# Interface mutations in a nanobody designed against archaeal Alba

Target sequence, the archaeal DNA/RNA-binding protein Alba: MSEPAAIYIGKKSVMNYVLAALLQFDSGAKEVVLKARGRAISKAVDVAEIIKRRLLEDKVEVKDVKIGTELVGEGENARNVSIIEIVLSKKE

Starting nanobody (VHH) sequence: QVQLVETGGGLVQPGGSLRLSCTASGYTIAGGMMNWVRQAPGKGLEWLSGIGSSGDLTYYVDSVKGRFTISRDNAKNTLYLQMNSLQPDDTAVYFCARYGLRGNEIVLDYWGQGTQVTVSS

Modelled complex:
């Protein structure tokens, strides 16, 4: 069963996630999904833009962007947090 | 045992060119993404360029795009970096590297001892 090529954007550097995406594409993934919550959303956009604009130029496109809200945490500590999912897809 | 050996560094004047080579032994570079990284004096490790397993996907950071060209010869188990229009800011130790994923984290699986490039007038 193939697993989706998802990258969860956290506290590591932007280049960590850029390189992770490049490795996923090199291993045969046709799409890579960048997933981020709250303050990590800006970093996810940075990662997508570096890949699209500077590193893989006309070879990858932003196929879809989804935004939303998730409940993070449990019980009395649960909080609504903004989310983003950015789908990067190989062209051809 | 795995060994990556970089060669081709040296002293050049601004505007000059160098070609770096990285030959692997005990390890086959075919089938994996290979990279060039550098470390300038007093600075951290900087990823410069990468090339996919087949050579179809290449990438360059902005500071070297248009000046550096990465290539590979899988039959010779060798990675190359052609560096043109070198500037003083390119002074660093240059390493070839293979990385992988462990979960969502990048891990440098193999890297060499590096070769010194010095750009000075």
């Amino acid at each position: 069963m193939s697993e989706p090529a998802a990258i969860y954007i956290g506290k590591k550097s932007v280049m960590n996630y850029v390189l992770a995406a490049l490795l996923q594409f090199d291993s045969g993934a046709k799409e890579v999904v960048l997933k981020a919550r709250g303050r990590a959303i800006s970093k996810a956009v940075d990662v997508a833009e570096i890949i699209k604009r500077r590193l893989l130029e006309d070879k990858v496109e932003v196929k879809d962007v989804k935004i939303g809200t998730e409940l993070v945490g449990e019980g009395e500590n649960a909080r609504n947090v903004s989310i983003i999912e950015i789908v990067l897809s190989k062209k051809e | 045992q795995v060994q990556l050996v970089e060669t081709g560094g040296g002293l050049v004047q601004p505007g000059g060119s160098l070609r770096l080579s990285c030959t692997a032994s005990g390890y086959t570079i075919a089938g994996g993404m290979m990279n060039w990284v550098r470390q300038a004096p007093g600075k951290g490790l900087e990823w410069l360029s990468g090339i996919g397993s087949s050579g179809d996907l290449t990438y360059y950071v902005d500071s070297v795009k248009g000046r550096f060209t990465i290539s590979r010869d899988n039959a010779k188990n060798t990675l190359y970096l052609q560096m043109n229009s070198l500037q003083p800011d390119d002074t660093a130790v240059y390493f070839c590297a293979r990385y992988g994923l462990r979960g969502n984290e990048i891990v440098l699986d193999y890297w060499g001892q590096g070769t010194q490039v010095t750009v000075s007038s």

The site on Alba centres on a helical surface formed by N16, L19, A20, L22, L23, Q24 and D26. It is flanked by the strand residues A6 to Y8 with the loop residue K12, and by the helical residues R54 to L56 with the loop residues E57 and K59.

In the starting model, binder M33, W47, Y59, Y99, L101 and I106 cover the largely nonpolar centre. Binder S53 hydrogen-bonds to target D26, while binder D62, K65 and E105 form salt bridges with target R54, E57 and K12, respectively.

All structures, and all judgments of whether a mutation strengthens, weakens or preserves binding, are computed rather than measured. Numbering runs sequentially along each chain and follows no antibody scheme. Every mutation is in the binder, and each variant is made from and compared with the current lead, initially the starting design.

## Loops around the central helix

Swap in G32→V and D56→P, and the nanobody is predicted to bind much like the current lead. G32 in CDR1 grazes target D26 and D56 in CDR2 grazes target K59, whereas neither replacement holds a steady contact. These marginal contacts appear dispensable, and the lead is unchanged.

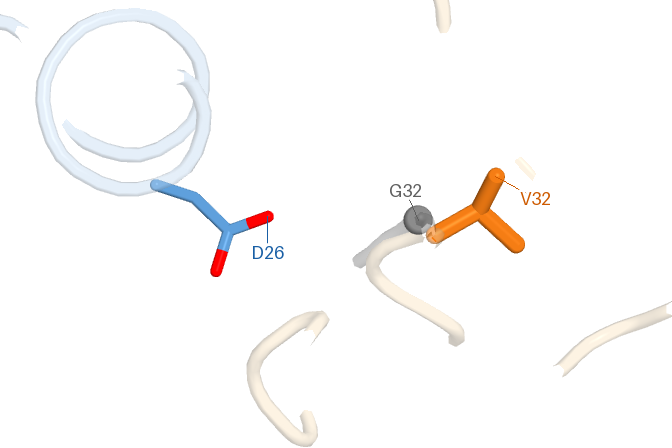
G32→V near target D26, with the old side chain in gray, the new one in orange and target residues in blue. Each close-up shows one of several predicted models, with close polar atoms joined by dashes; the text counts only contacts that most of the models share.

G100→S in CDR3 has a neutral influence on predicted binding. Glycine and serine both only brush target L23, so the added hydroxyl seems to find no partner. Binder D62 stops packing against target R54, and the mutation is not retained.

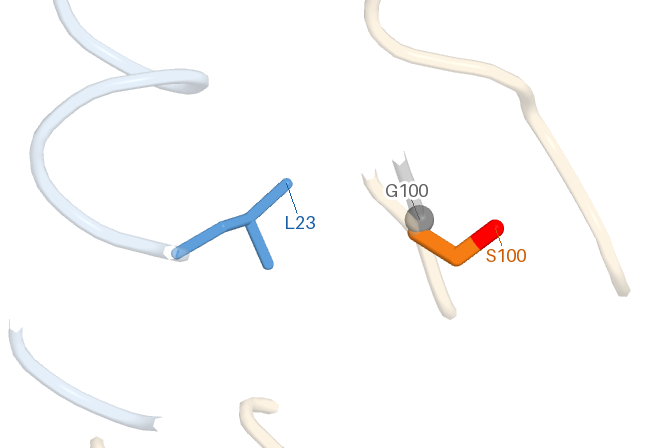
G100→S beside target L23.

Under G52→Y and L101→V, predicted binding is impaired. In the lead, G52 in CDR2 lies at the edge of target D26, and L101 in CDR3 rests on target A20 and Q24. The variant cannot be placed reliably on Alba, so its contacts are unknown and neither mutation can be blamed alone. Both are dropped.

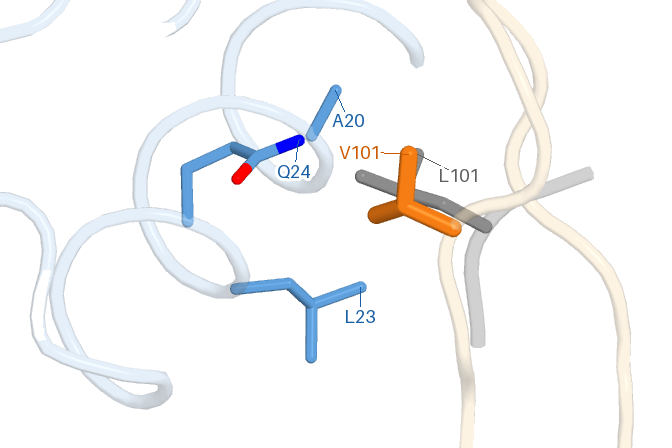
L101→V with target A20, L23 and Q24.

The L101→P variant loses predicted affinity and is set aside. No dependable model shows what replaces the leucine's contacts with target A20 and Q24. Proline has a shorter reach and restricts the backbone, and either property could unseat this part of CDR3.

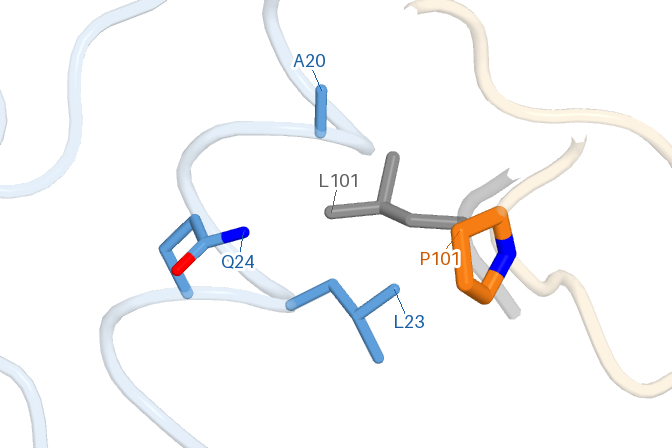
L101→P with target A20, L23 and Q24.

## The leucine-rich surface and its flanks

With Y59→F and I106→N, the nanobody is predicted to be a far weaker binder, and the pair is discarded. Y59 in CDR2 lies against target L22 and L55. I106 in CDR3 covers target N16, L19 and A20 and makes a backbone hydrogen bond to that asparagine. The variant has no reliable binding geometry. A polar amide on this nonpolar patch could be costly, as could removal of the tyrosine hydroxyl.

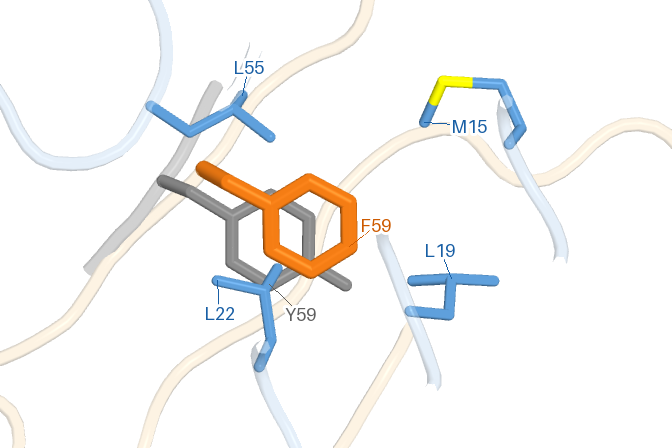
Y59→F among target M15, L19, L22 and L55.

L57→V in CDR2 neither favors nor disfavors modelled binding. Leucine leans on target K59, while the shorter valine only skims target L56 and K59. Elsewhere, binder N104 gains packing with target Y8 and binder D62 loses it with target R54. Close packing at position 57 seems unnecessary, and the lead keeps leucine.

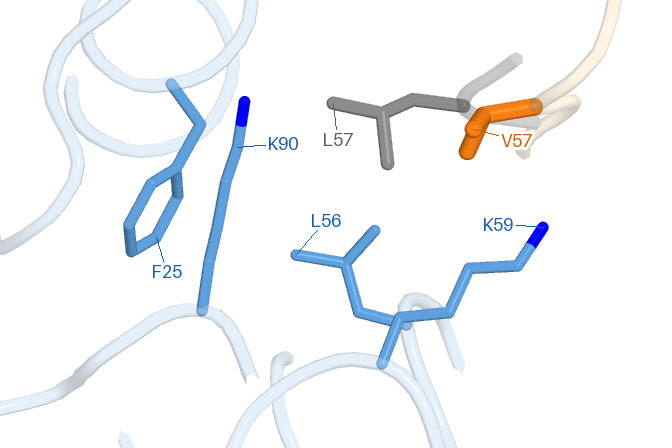
L57→V near target F25, L56, K59 and K90.

Predicted binding is preserved under I106→P. Proline still covers target N16, L19 and A20 but lacks the backbone hydrogen bond to N16. Binder N104 gains a hydrogen bond to the backbone of target A6, and binder K65 loses its salt bridge with target E57. Nonpolar coverage may matter more at 106 than the backbone bond, although the new bond could compensate. Isoleucine stays.

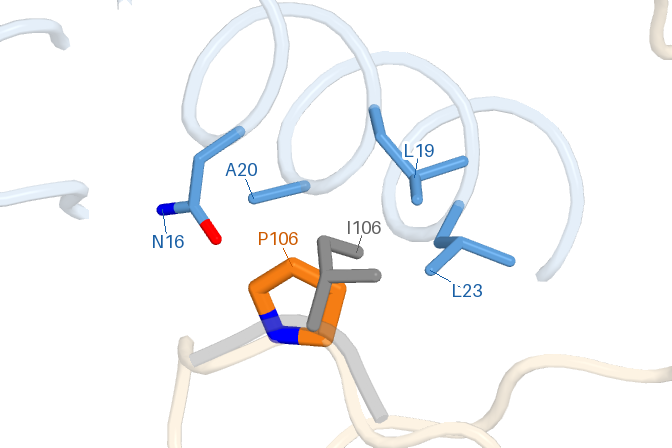
I106→P against target N16, L19, A20 and L23.

The variant carrying G52→P and Y59→H suffers a large loss of predicted affinity and is rejected. Its placement is too uncertain to assign contacts. Proline may distort CDR2 near target D26, and the more polar histidine may suit target L22 and L55 less well than tyrosine, but these effects cannot be separated.

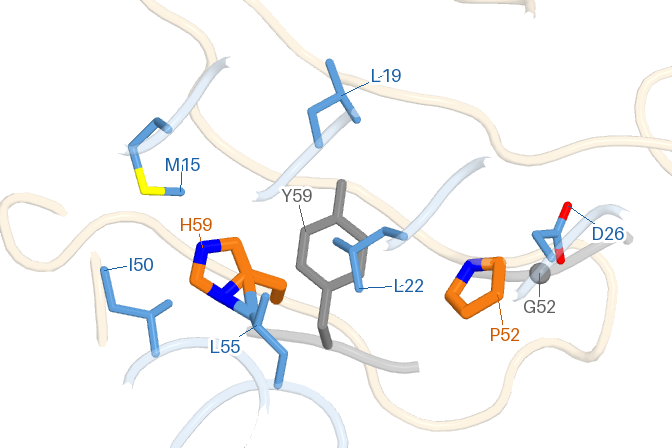
Y59→H and G52→P with target residues including L19, L22, D26 and L55.

Swap in N104→H, and expected binding stays level with the current lead. This CDR3 asparagine lightly touches target A6, I7, Y8 and N16. Histidine settles against A6 and Y8 and hydrogen-bonds to the A6 backbone. These gains may be offset, since binder K65 loses its salt bridge to target E57 and binder E105 its packing with target K12. The lead is unchanged.

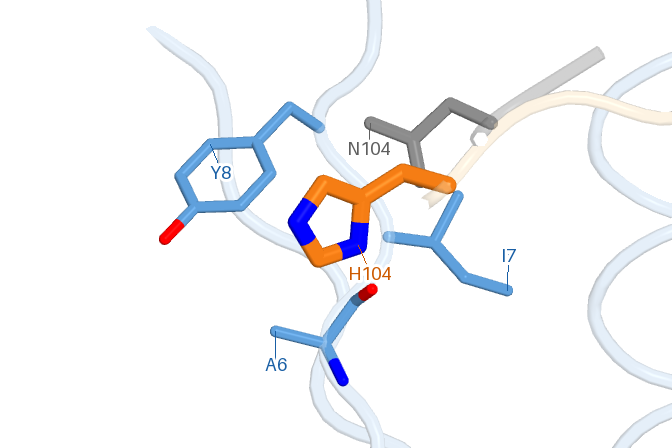
N104→H beside target A6, I7 and Y8.

## CDR contacts from target L19 to D26

G52→S favors predicted binding and enters the current lead. Serine, like glycine, makes only glancing contact with target D26, so local contacts do not explain the gain. Farther away, binder N104 gains packing with target Y8 and a backbone hydrogen bond to target N16, while binder Y99 loses its packing with target L19. A small side chain may steady CDR2 and subtly reseat the nanobody.

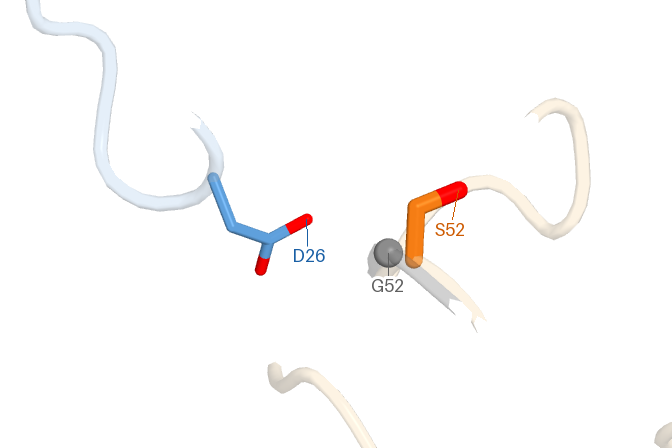
G52→S near target D26.

Computed binding is improved under L108→Y, which is carried forward with S52. The CDR3 leucine has no persistent target contact, and tyrosine just reaches target L19. The larger change is at binder Y99, which now lies against target L19 and L23 and hydrogen-bonds to the L19 backbone, while binder M33 loses contact with L23. Y108 may therefore act indirectly, by positioning Y99.

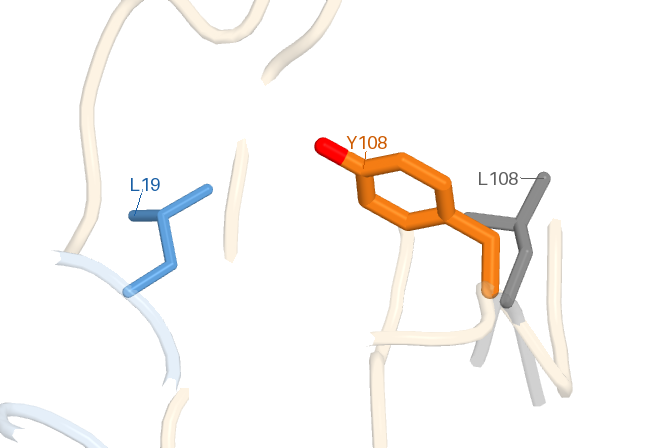
L108→Y near target L19.

The variant with S53→R and L57→W loses predicted affinity and is not kept. S53 in CDR2 already hydrogen-bonds to target D26 through backbone and side chain. Arginine keeps the backbone bond, packs against D26, forms a salt bridge with it and bonds to its backbone. Tryptophan extends the contact at 57 from target K59 to L56, V60 and K90. The richer contacts do not explain the loss, though accommodating bulky side chains may carry a cost.

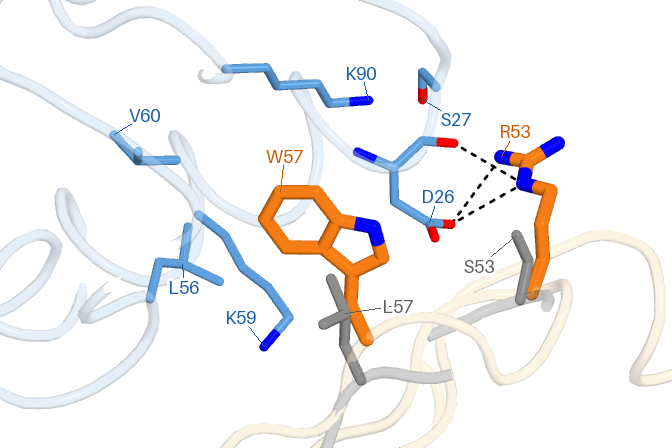
L57→W and S53→R with target D26, S27, L56, K59, V60 and K90.

With G32→S and Y99→F, the nanobody becomes a stronger predicted binder, and both mutations join the lead. Position 32 still only grazes target D26. Phenylalanine keeps the ring against target L19 and L23 but gives up the hydrogen bond to the L19 backbone, and binder M33 regains contact with L23. A purely nonpolar ring may suit these leucines better, although neither mutation is tested alone.

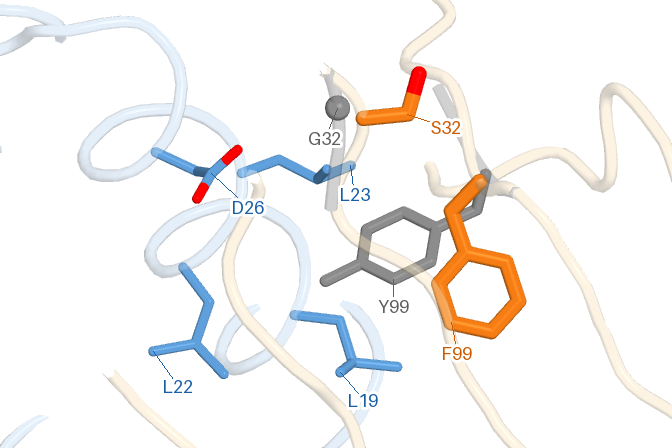
Y99→F and G32→S with target L19, L22, L23 and D26.

Together, Y59→L and I106→L strongly disfavor modelled binding and are discarded. Y59 in the current lead spans target L22, L55 and L56, whereas leucine misses L56. L106 keeps target L19 and A20 and packs against N16, but loses the backbone bond to it. Binder L57 shifts from target K59 to L56, and binder M33 and D62 lose packing with target L23 and R54. Proline's earlier tolerance at 106 without that bond casts suspicion on position 59, but does not prove it responsible.

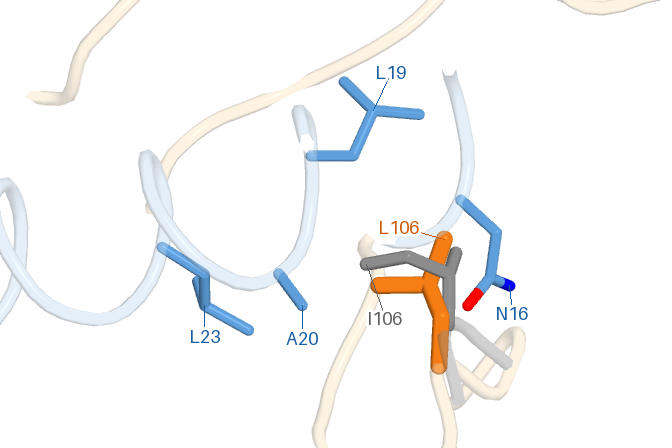
I106→L against target N16, L19, A20 and L23.

Predicted binding is severely impaired under S52→F, so serine stays. Serine scarcely meets target D26, whereas phenylalanine presses against both F25 and D26 of Alba. The ring plausibly crowds this edge of the interface or shields the aspartate from water without offering a polar partner.

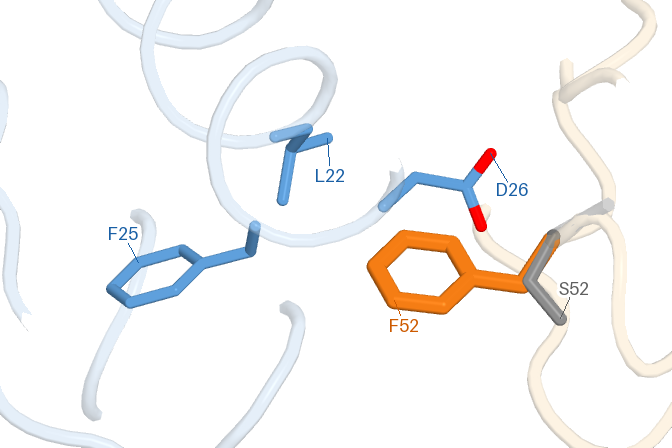
S52→F with target L22, F25 and D26.

The S52→Y variant also loses a great deal of predicted affinity and is rejected. Tyrosine replaces serine's light touch on target D26 with packing against target F25 and D26. Its hydroxyl brings no rescue, which suggests that bulk is the main difficulty at 52.

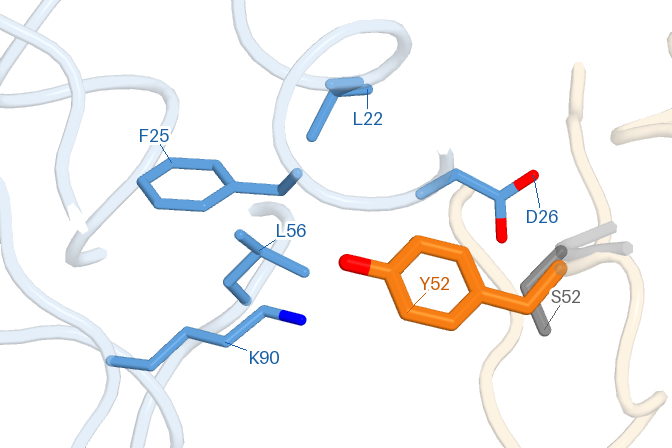
S52→Y with target L22, F25, D26, L56 and K90.

## CDR3 and CDR2 along the edges of the site

Swap in N104→Y, and the nanobody is expected to bind about as well as the current lead. Asparagine here rests on target Y8 and hydrogen-bonds to its backbone. Tyrosine trades that bond for broader packing across target A6, I7 and Y8, while keeping the backbone bond to target N16. The exchange appears even, and N104 remains.

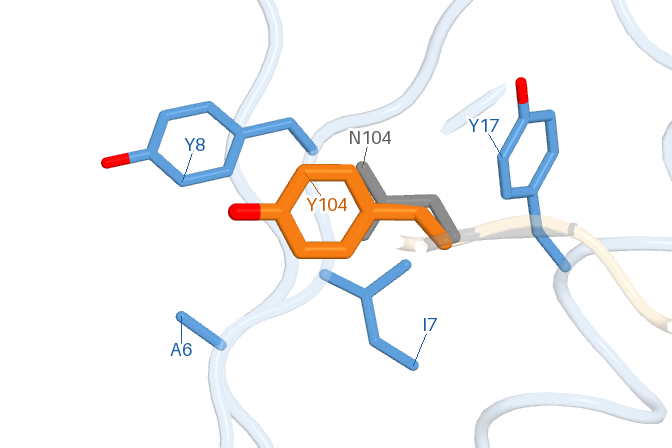
N104→Y beside target A6, I7, Y8 and Y17.

L101→A disfavors predicted binding and is not adopted. Leucine spans target A20, L23 and Q24, but alanine hardly reaches L23, and binder M33 also loses contact with that residue. In agreement with the proline variant, this suggests that position 101 needs a side chain long enough to cover the helix.

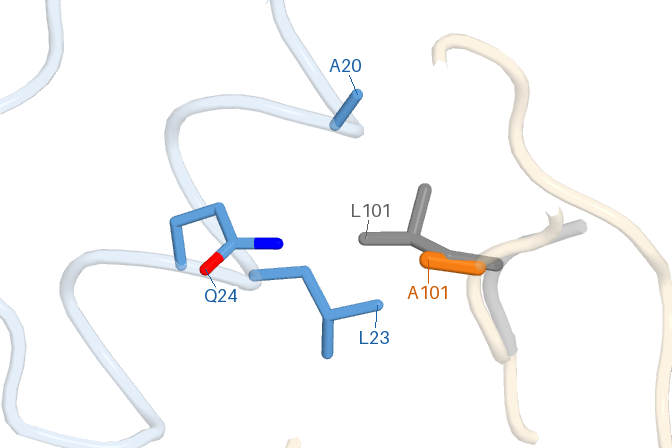
L101→A with target A20, L23 and Q24.

Modelled binding is preserved under L57→I, and the lead keeps leucine. Isoleucine maintains the packing against target K59 and adds target L56. As with valine, the exact aliphatic shape seems to matter little here.

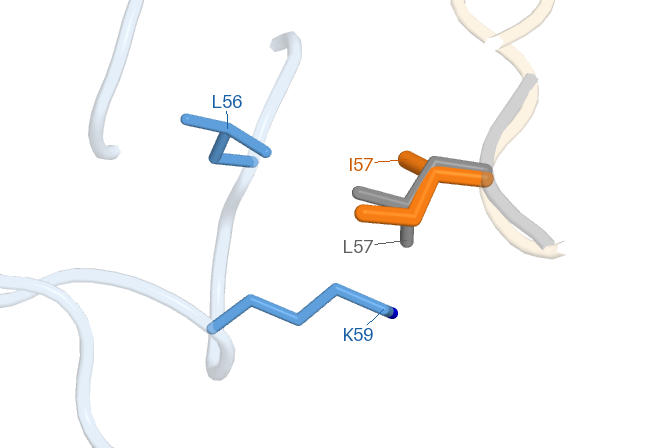
L57→I beside target L56 and K59.

## The whole interface

The best design carries G32→S, G52→S, Y99→F and L108→Y. It is predicted to bind far better than the start, and its interface is modelled with confidence.

Final nanobody sequence: QVQLVETGGGLVQPGGSLRLSCTASGYTIAGSMMNWVRQAPGKGLEWLSGISSSGDLTYYVDSVKGRFTISRDNAKNTLYLQMNSLQPDDTAVYFCARFGLRGNEIVYDYWGQGTQVTVSS

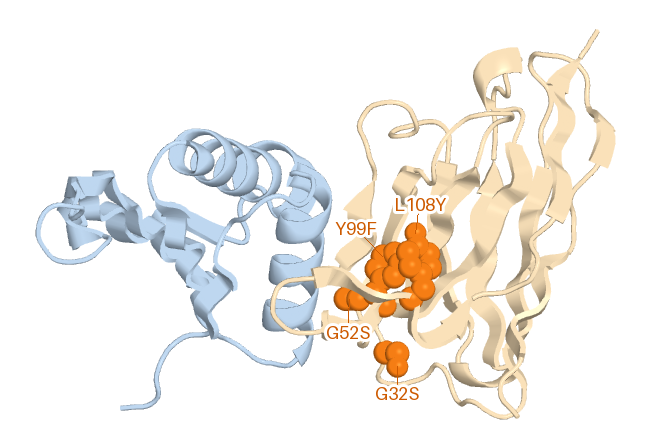
The final complex, with Alba in pale blue, the nanobody in pale orange and side chains that differ from the start as orange spheres.

The predictions favor a binder that covers Alba's helical surface with nonpolar side chains. Binder F99 lies on target L19 and L23, binder L101 on target A20, L23 and Q24, and binder I106 on target L19 and A20. Position 101 favors leucine's reach, while 106 accepts isoleucine or proline. Binder M33 and W47, which are never varied, extend this surface, and tyrosine at 108 appears to support it. Tyrosine is the safest choice at binder 59, over target L22, L55 and L56, because every variant replacing it fares far worse, though always alongside another mutation.

Around this core, the favored model has polar partners: binder S53 for target D26, binder N104 for target Y8 and N16, and binder D62, K65 and E105 for the opposite charges of target R54, E57 and K12. Binder position 52 favors a small serine, whereas 57 tolerates several aliphatic residues and 104 tolerates aromatic ones. The predictions argue against aromatic rings at 52, alanine or proline at 101, and arginine at 53 combined with tryptophan at 57. Near target D26 in particular, added contact from a bulky side chain does not imply stronger predicted binding.